Mutating a helical minibinder against arsenate reductase

The starting design is a 63-residue minibinder whose three helices lie across two stretches of its target, arsenate reductase. Every structure here is computed, and every binding outcome is inferred from those models rather than measured.

Target sequence: MKVLFLCTENSCRSQMAEAIAKHFHSDVFDAYSAGVRPKFVNPLAKKVLEEWGINASYLRSKSLKEFEDQTFDLVITLCDSAKEECPFFPGAKKMIHRGFPDPSKATGTEEEILNTFRKVRDEIKSFIDELADKYRPQSRS

Starting binder: DKERIERIKEMMELLNEYMDEDEEFREYYSYRDKKGKYSSKFIFYMRLFQLLDKEYDELEEEQ

In silico complex, binder last:
């Protein structure tokens, strides 16, 4: 199923969601991500993905406008501002919202900041695992 | 202004490339011991990124 993860900036949460869905659930999802106001990929988001062996070098902050003429089975807003600024996506068969904390706002020691990114990564992984179980096609073996 | 915002985005993209290709950064970042000690280079990259990210946000708010 074709899925679009949407945040405001496409820097952390939506990038993690795209990469996780592609890496662990490519049998279920054709995953993409975008931002309402694209920025740049946060290197700490990339690094915590790479701790799991995920190739994050292809990640790019992308405008939602790159996808406006496409159809998605599912569009998921990952932050409240993305939900407020894009309450409707014309190409979406279904839209849902699941908010996560913004790890880019983390403060503290280097370890504390990295642990905040890891925590959000882990929460997103759990959510995507649940989605994959819900939408996984039945197969006969 | 818009030109300065685009310059910061360009700097951030270059920084990302350096961090992706820097074996010392990747190795120390990914496999630091249980003591949690991070290299000076990792700390520098991390804090430089945070500074540029903040500058970007402030310029965006001024637009």
């Amino acid at each position: 199923m074709k899925v679009l993860f949407l945040c405001t900036e496409n820097s952390c949460r939506s990038q993690m969601a795209e990469a996780i869905a592609k890496h662990f659930h490519s049998d279920v999802f054709d995953a993409y991500s975008a931002g309402v106001r694209p920025k740049f990929v946060n290197p700490l988001a990339k690094k915590v993905l790479e701790e799991w062996g995920i190739n994050a070098s292809y990640l790019r902050s992308k405008s939602l406008k790159e996808f406006e003429d496409q159809t998605f089975d599912l569009v998921i807003t990952l932050c409240d501002s993305a939900k407020e600024e894009c309450p409707f996506f014309p190409g979406a068969k279904k839209m849902i919202h699941r908010g996560f904390p913004d790890p880019s706002k983390a403060t503290g020691t280097e370890e504390e900041i990295l642990n905040t990114f890891r925590k959000v990564r882990d929460e997103i992984k759990s959510f995507i695992d649940e989605l994959a179980d819900k939408y996984r096609p039945q197969s006969r073996s | 202004d818009k030109e300065r915002i685009e310059r910061i985005k360009e700097m951030m993209e270059l920084l990302n490339e350096y961090m992706d290709e820097d074996e010392e950064f990747r190795e120390y970042y990914s496999y630091r011991d249980k003591k949690g000690k991070y290299s000076s280079k990792f700390i520098f990259y991390m804090r430089l990124f945070q500074l540029l990210d903040k500058e970007y946000d402030e310029l965006e708010e001024e637009q």

The binder's first and third helices meet a target loop carrying Lys39, Phe40 and Val41, along with the helix that begins at Pro43. Its second helix lies by target Lys47 and Glu50, while the following loop and the start of the third helix reach target Glu110 through Leu114. Each step is compared with the baseline, meaning the best design so far.

Step 1 puts alanine in place of Met12, which rests on target Phe40, and arginine in place of Ser30, which has no lasting target contact. With both in place, the binder is predicted to outperform the start, and it becomes the baseline. Ala12 still touches Phe40, binder Lys9 joins it, and binder Asn16 gains a hydrogen bond to target Lys46. Arg30 finds no steady partner. The smaller alanine may give the ring room, though neither mutation is tested alone.

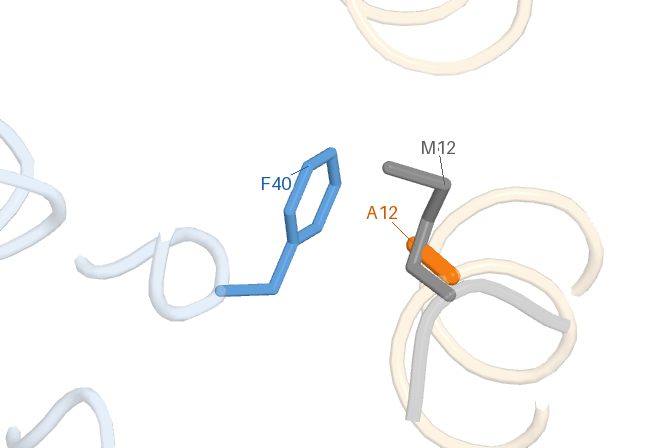
Alanine in place of Met12 beside target Phe40, with the old side chain gray, the new one orange and the target blue. In every panel, a dashed line is a polar contact in that particular model; the text follows the consensus of the predictions, so the two can differ.

Step 2 puts methionine in place of Lys9, asparagine in place of Asp20, lysine in place of Arg26 and glycine in place of Phe49. Lys9 and Phe49 both touch target Phe40, Asp20 pairs with target Lys46, and Arg26 lies near target Lys47. With these, the binder is predicted to bind far less avidly. No reliable pose emerges; losing the Phe49 ring is one plausible cause.

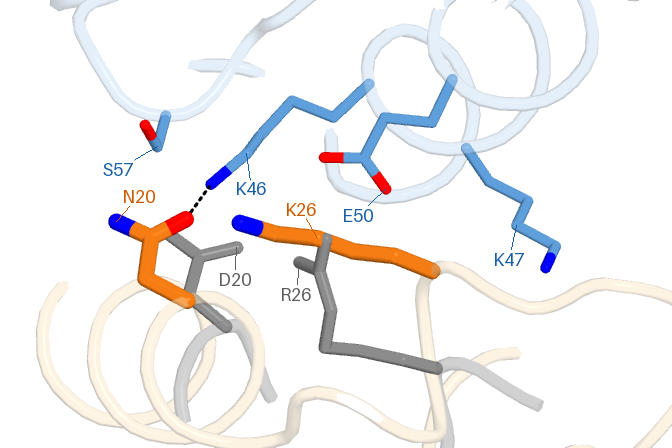
Asparagine in place of Asp20 and lysine in place of Arg26, near target Lys46, Lys47 and Glu50.

Step 3 puts lysine in place of Arg32, valine in place of Tyr45, leucine in place of Met46 and alanine in place of Asp53. Arg32 and Asp53 form salt bridges with target Glu111 and Lys39 respectively, Met46 nestles against target Leu44, Glu110 and Ile113, and Tyr45 has no steady partner. Should the binder carry all four, its predicted affinity falls sharply. The model cannot place it confidently, so the cause stays open.

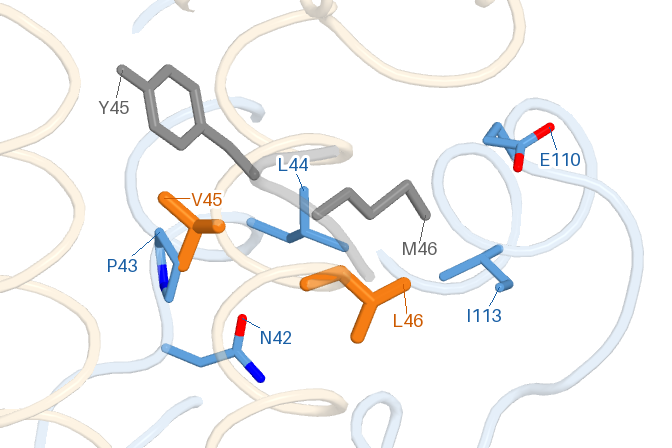
Leucine in place of Met46 and valine in place of Tyr45, overlaid on the earlier pose near target Pro43, Leu44 and Ile113.

Step 4 puts arginine in place of Tyr29, which lies against target Lys47 and Glu51. After this mutation, the binder is expected to bind more loosely. Arg29 forms a salt bridge with target Glu50 but also lies against target Lys46 and Lys47, so repulsion may outweigh the new pairing.

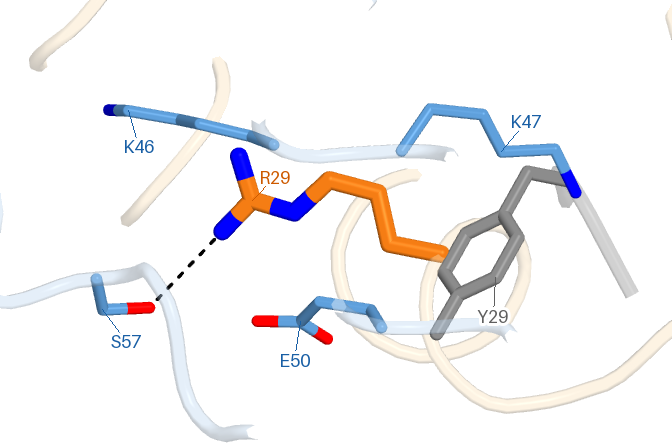
Arginine in place of Tyr29 near target Lys46, Lys47 and Glu50, with the old binder overlaid on the new pose.

Step 5 puts tyrosine in place of Asn16, which hydrogen bonds to target Lys46 and the Val41 backbone. The prediction: a far worse binder. There is no dependable pose to inspect, but the bulky ring may not fit the way this baseline sits.

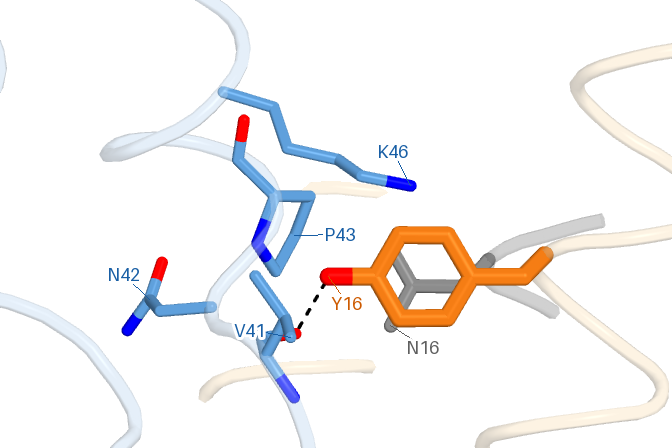
Tyrosine in place of Asn16, near target Val41, Pro43 and Lys46.

Step 6 puts arginine in place of Lys9, which leans on target Phe40. The computed effect on binding is favorable, and the mutation is kept. Arg9 retains that contact, lies along target Lys39 and hydrogen bonds to its backbone. Since the charge is unchanged, the gain probably comes from the reach and extra donors of the guanidinium group.

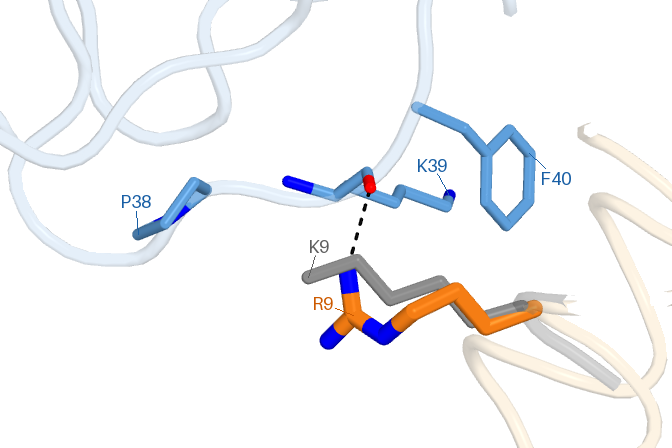
Arginine in place of Lys9, near target Pro38, Lys39 and Phe40.

Step 7 puts methionine in place of Arg26, which only grazes target Lys47, Glu50, Asn55 and Ser57. With it in place, the modelled binder badly underperforms the baseline. Met26 just brushes Glu50, while binder Arg47 loses its hydrogen bond to target Gly108 and binder Asp57 its salt bridge to target Lys105. The local contacts don't explain so large a drop.

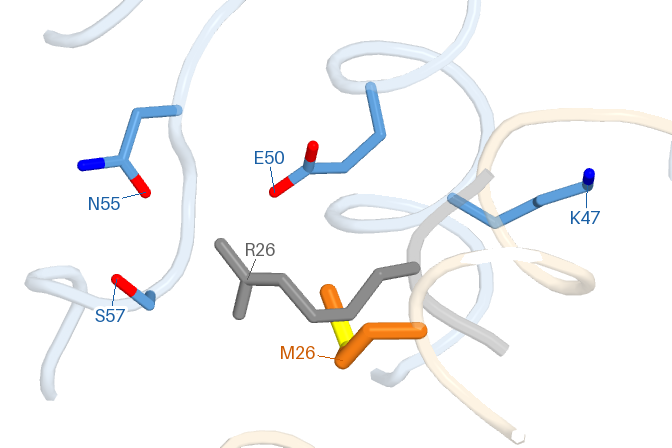
Methionine in place of Arg26, near target Lys47, Glu50, Asn55 and Ser57.

Step 8 puts methionine in place of Phe42, which sits against target Leu114. With this mutation, the binder is predicted to bind less avidly. Met42 hardly reaches the leucine, suggesting that a broad, rigid ring fills this space better than a flexible chain.

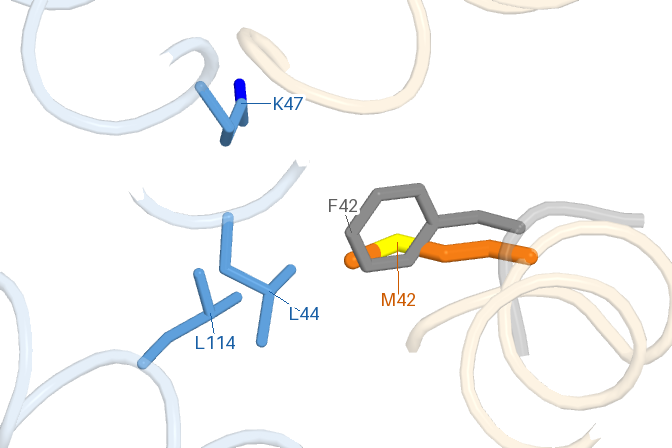
Methionine in place of Phe42, near target Leu44, Lys47 and Leu114.

Step 9 puts leucine in place of Met46, which touches target Leu44, Glu110 and Ile113, and phenylalanine in place of Tyr56, which covers target Lys39 and Phe40. Should the binder carry both, its affinity is expected to fall. Phe56 keeps the same neighbors, but Leu46 no longer reaches Ile113. Either the shorter chain or the missing hydroxyl could be responsible.

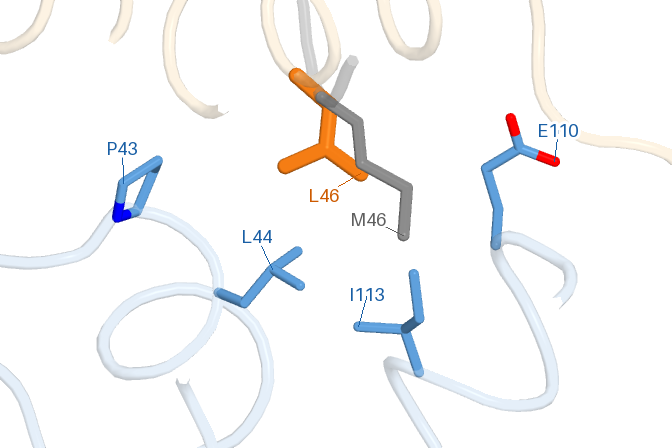
Leucine in place of Met46, near target Leu44, Glu110 and Ile113.

Step 10 puts methionine in place of Tyr38, proline in place of Ser40, alanine in place of Asp53 and phenylalanine in place of Tyr56. Tyr38 touches target Glu110 and Leu114 and hydrogen bonds to Glu111, Asp53 and Tyr56 engage target Lys39, and Ser40 has no regular contact. Afterward, the modelled binding is looser. The pose shifts, Met38 reaches target Leu44, and Ala53 meets target Phe40. The new packing may not repay the lost hydrogen bond and salt bridge.

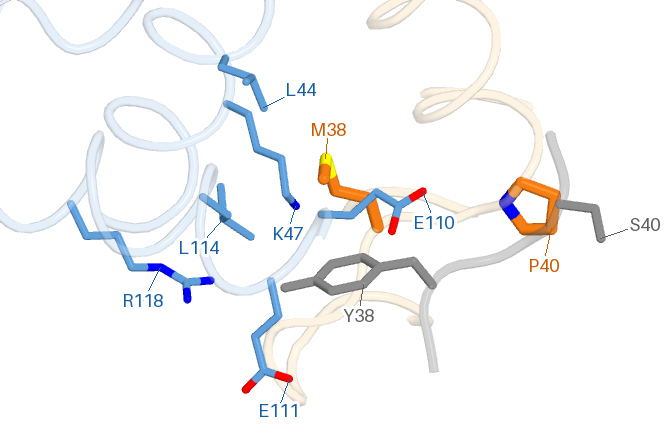
Methionine in place of Tyr38 and proline in place of Ser40, near target Leu44, Glu110, Glu111 and Leu114.

Step 11 puts glutamate in place of both Arg32 and Arg47, glutamine in place of Tyr38 and alanine in place of Phe49. The arginines pair with target Glu111 and Glu110, Tyr38 touches both acids, and Phe49 covers target Phe40, Asn42 and Pro43. The model's verdict: a much worse binder. Glu47 now faces a like charge in Glu110, Glu32 and Gln38 largely disengage, and Ala49 keeps only Pro43. Charge reversal and lost aromatic packing may both contribute.

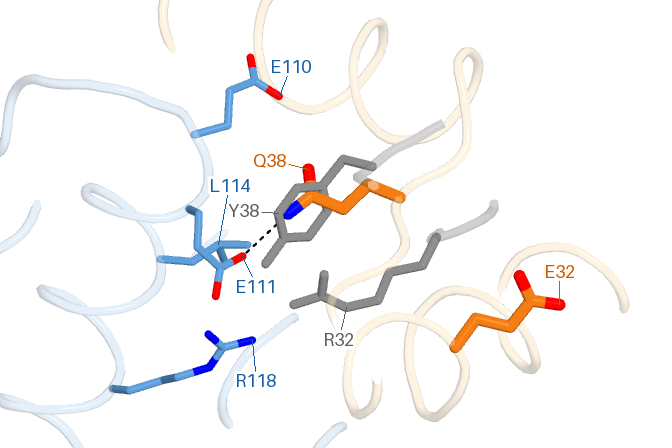
Glutamine in place of Tyr38 and glutamate in place of Arg32, near target Glu110, Glu111, Leu114 and Arg118.

Step 12 puts glutamine in place of Phe25, methionine in place of Ile43, lysine in place of Arg47 and glycine in place of Tyr56. The Phe25 backbone bonds to target Lys47, binder Ile43 and Arg47 meet target Glu110, and Tyr56 lies on target Lys39 and Phe40. The predicted effect is strongly detrimental. No trustworthy pose remains, though glycine is a suspect, since it removes a ring and tends to destabilize helices.

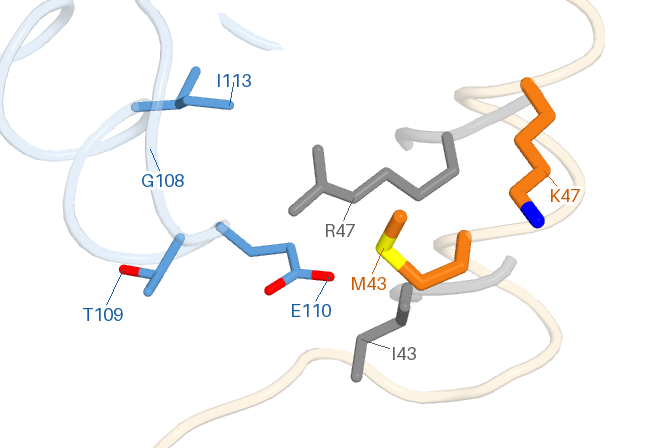
Lysine in place of Arg47 and methionine in place of Ile43, near target Gly108, Glu110 and Ile113.

Step 13 puts tyrosine in place of Asn16, lysine in place of Arg32, methionine in place of Tyr38 and leucine in place of Met46. Asn16 bonds to target Val41 and Lys46, Arg32 and Tyr38 hold target Glu111, and Met46 touches target Leu44, Glu110 and Ile113. With these in place, the binder is predicted to outperform the baseline, and all four carry forward.

The pose shifts. Tyr16 keeps the Val41 backbone bond and lies across target Val41, Pro43 and Lys46, Met38 and Leu46 share target Leu44, and Lys32 has no steady contact. Binder Arg9 also reaches the backbone of target Ser61. Each of these mutations appeared earlier in a losing variant, so they probably depend on one another or on the current baseline, and none earns the credit alone.

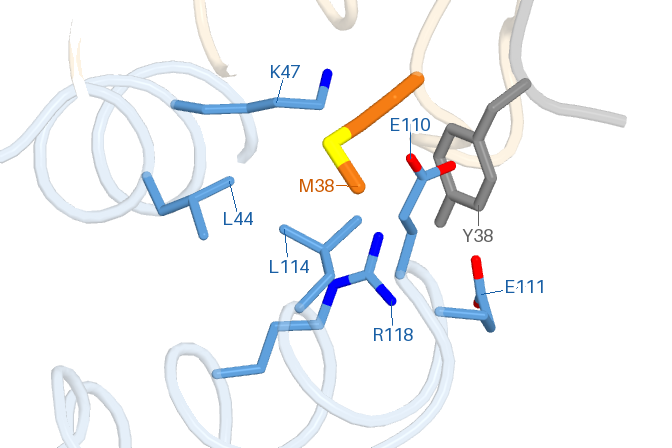
Methionine in place of Tyr38, near target Leu44, Glu110, Glu111 and Leu114.

Step 14 puts phenylalanine in place of Tyr56, which now hydrogen bonds to the backbone of target Arg37 and Pro38 and rests on Pro38 and Lys39. With this mutation, the binder is expected to bind far less avidly. Its placement becomes uncertain. Only a hydroxyl is removed, which suggests that those backbone bonds anchor the shifted pose.

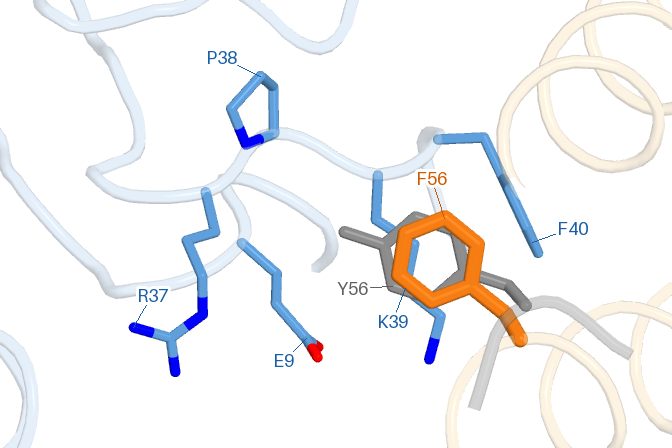
Phenylalanine in place of Tyr56, near target Arg37, Pro38 and Lys39.

Step 15 puts valine in place of both Arg9 and Tyr56, tyrosine in place of Lys35 and methionine in place of Ile43. Arg9 and Tyr56 bond to the target backbone around Pro38, Ile43 touches target Glu110, and Lys35 has no lasting contact. Should the binder carry this set, its computed affinity drops steeply. No convincing pose is found, plausibly because valine side chains cannot supply those hydrogen bonds.

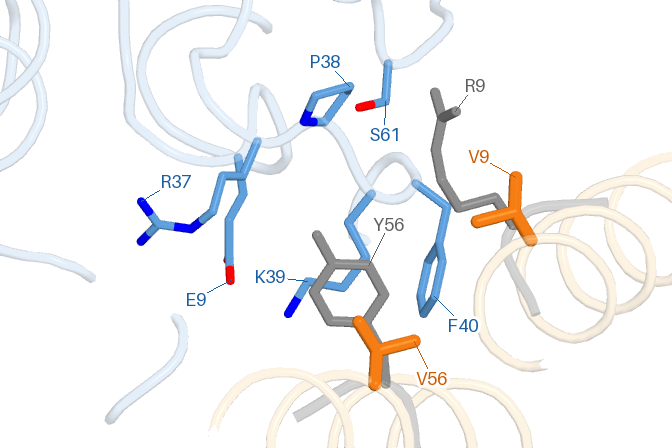
Valine in place of Tyr56 and Arg9, near target Arg37, Pro38, Lys39 and Ser61.

Step 16 puts methionine in place of Tyr29, which by now only skims target Lys47. After this mutation, the binder is predicted to bind tighter, and it becomes the baseline. Met29 lies against target Lys46, Lys47 and Glu50, and the binder backbone at Tyr28, Met29 and Tyr31 hydrogen bonds to Lys47. Arginine had the same neighbors in step 4, on an earlier baseline, so this spot seems to suit a flexible chain without positive charge.

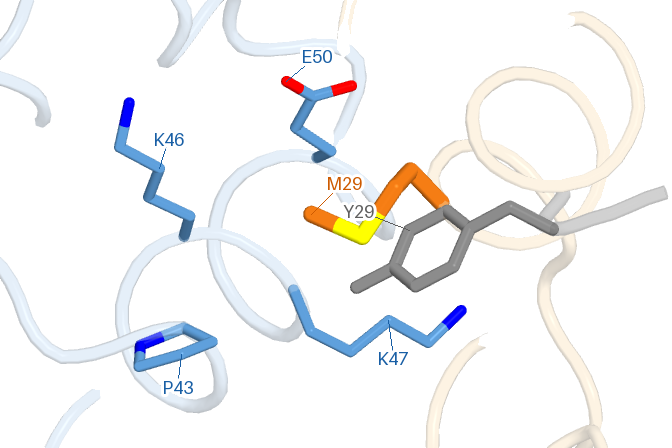
Methionine in place of Tyr29 near target Lys46, Lys47 and Glu50, with the old binder overlaid on the new pose.

Step 17 puts proline in place of Ser40, still without a steady partner, and phenylalanine in place of Tyr56, still bonded to target Arg37 and Pro38. The prediction: a worse binder. Pro40 adds no contact, and Phe56 keeps the ring's packing but loses the hydrogen bonds, which is the likelier cost.

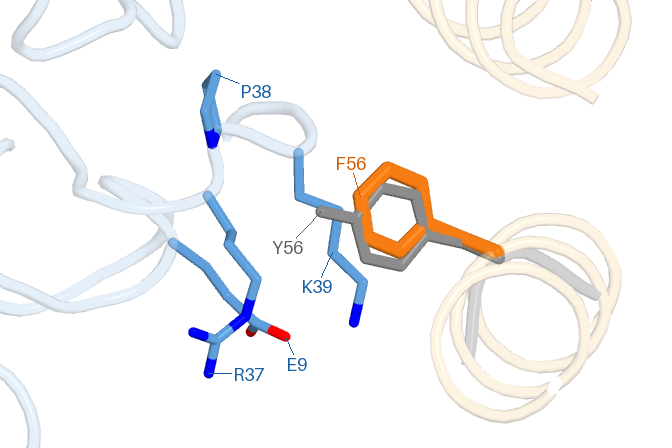
Phenylalanine in place of Tyr56, beside target Glu9, Arg37, Pro38 and Lys39.

Step 18 puts only phenylalanine in place of Tyr56, starting from those same contacts. The modelled effect is strongly detrimental. The ring now sits on target Lys39 and Phe40, and binder Arg9 loses its bond to target Ser61. This again points to the hydroxyl as an anchor, though it is unclear why the drop is milder alongside proline.

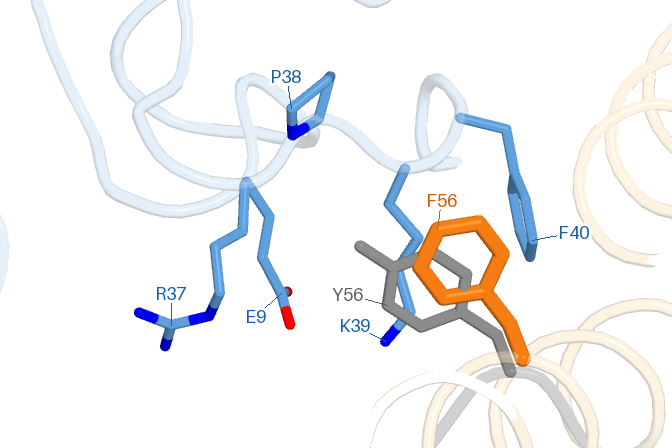
Phenylalanine in place of Tyr56, with target Arg37 through Phe40.

Step 19 puts valine in place of Glu60, which just brushes target Arg37. With it in place, the binder roughly matches the baseline in the prediction, and the mutation is not kept. Val60 settles against Arg37, but binder Met38 and Leu46 lose contact with target Leu44 and Pro43 respectively, perhaps cancelling the gain.

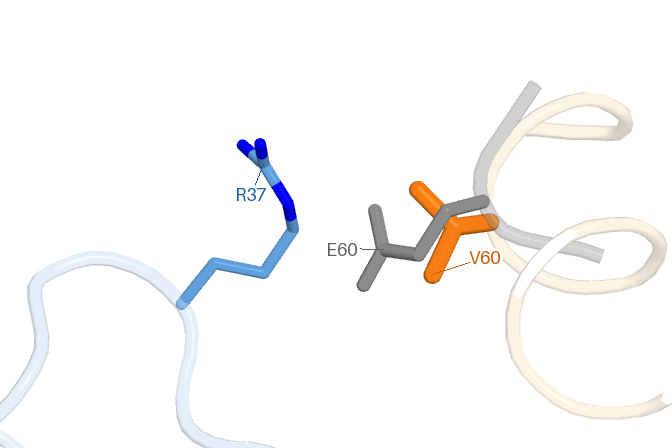
Valine in place of Glu60, beside target Arg37.

The best design overall comes from step 16 and is predicted to bind far better than the start. It carries Arg9, Ala12, Tyr16, Met29, Arg30, Lys32, Met38 and Leu46.

Final binder: DKERIERIREMAELLYEYMDEDEEFREYMRYKDKKGKMSSKFIFYLRLFQLLDKEYDELEEEQ

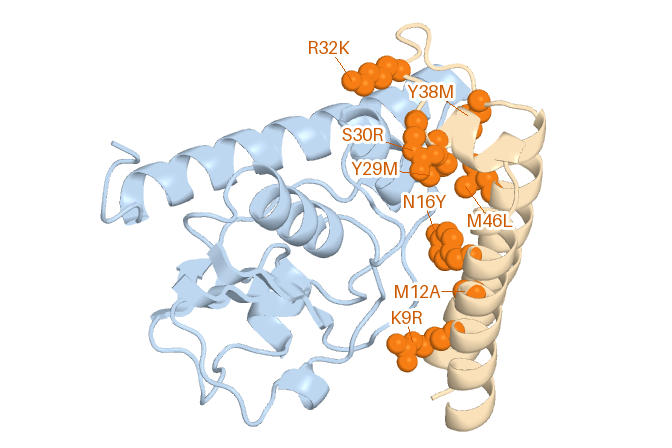
The final complex, with the target pale blue, the binder pale orange and side chains that differ from the start as orange spheres.

Against this target, the predictions favor long hydrogen bond donors, binder Arg9 and Tyr56, that reach the target backbone from Arg37 to Lys39, with binder Asp53 and Asp57 pairing with that lysine. Target Phe40 is covered by binder Ala12, Phe49 and Leu52. The patch at target Pro43 and Leu44 takes aromatic and aliphatic side chains from binder Tyr16, Met38, Phe42 and Leu46, although the mutations among these are favored only as a set. Beside target Lys46 and Lys47, binder position 29 does best with flexible, neutral methionine.

On the binder, the predictions argue against removing the Tyr56 hydroxyl, placing arginine at 29, or trading Phe42 or Arg26 for methionine. Shrinking Phe49 and setting acids opposite target Glu110 and Glu111 also look unfavorable, though that evidence comes only from combined mutations.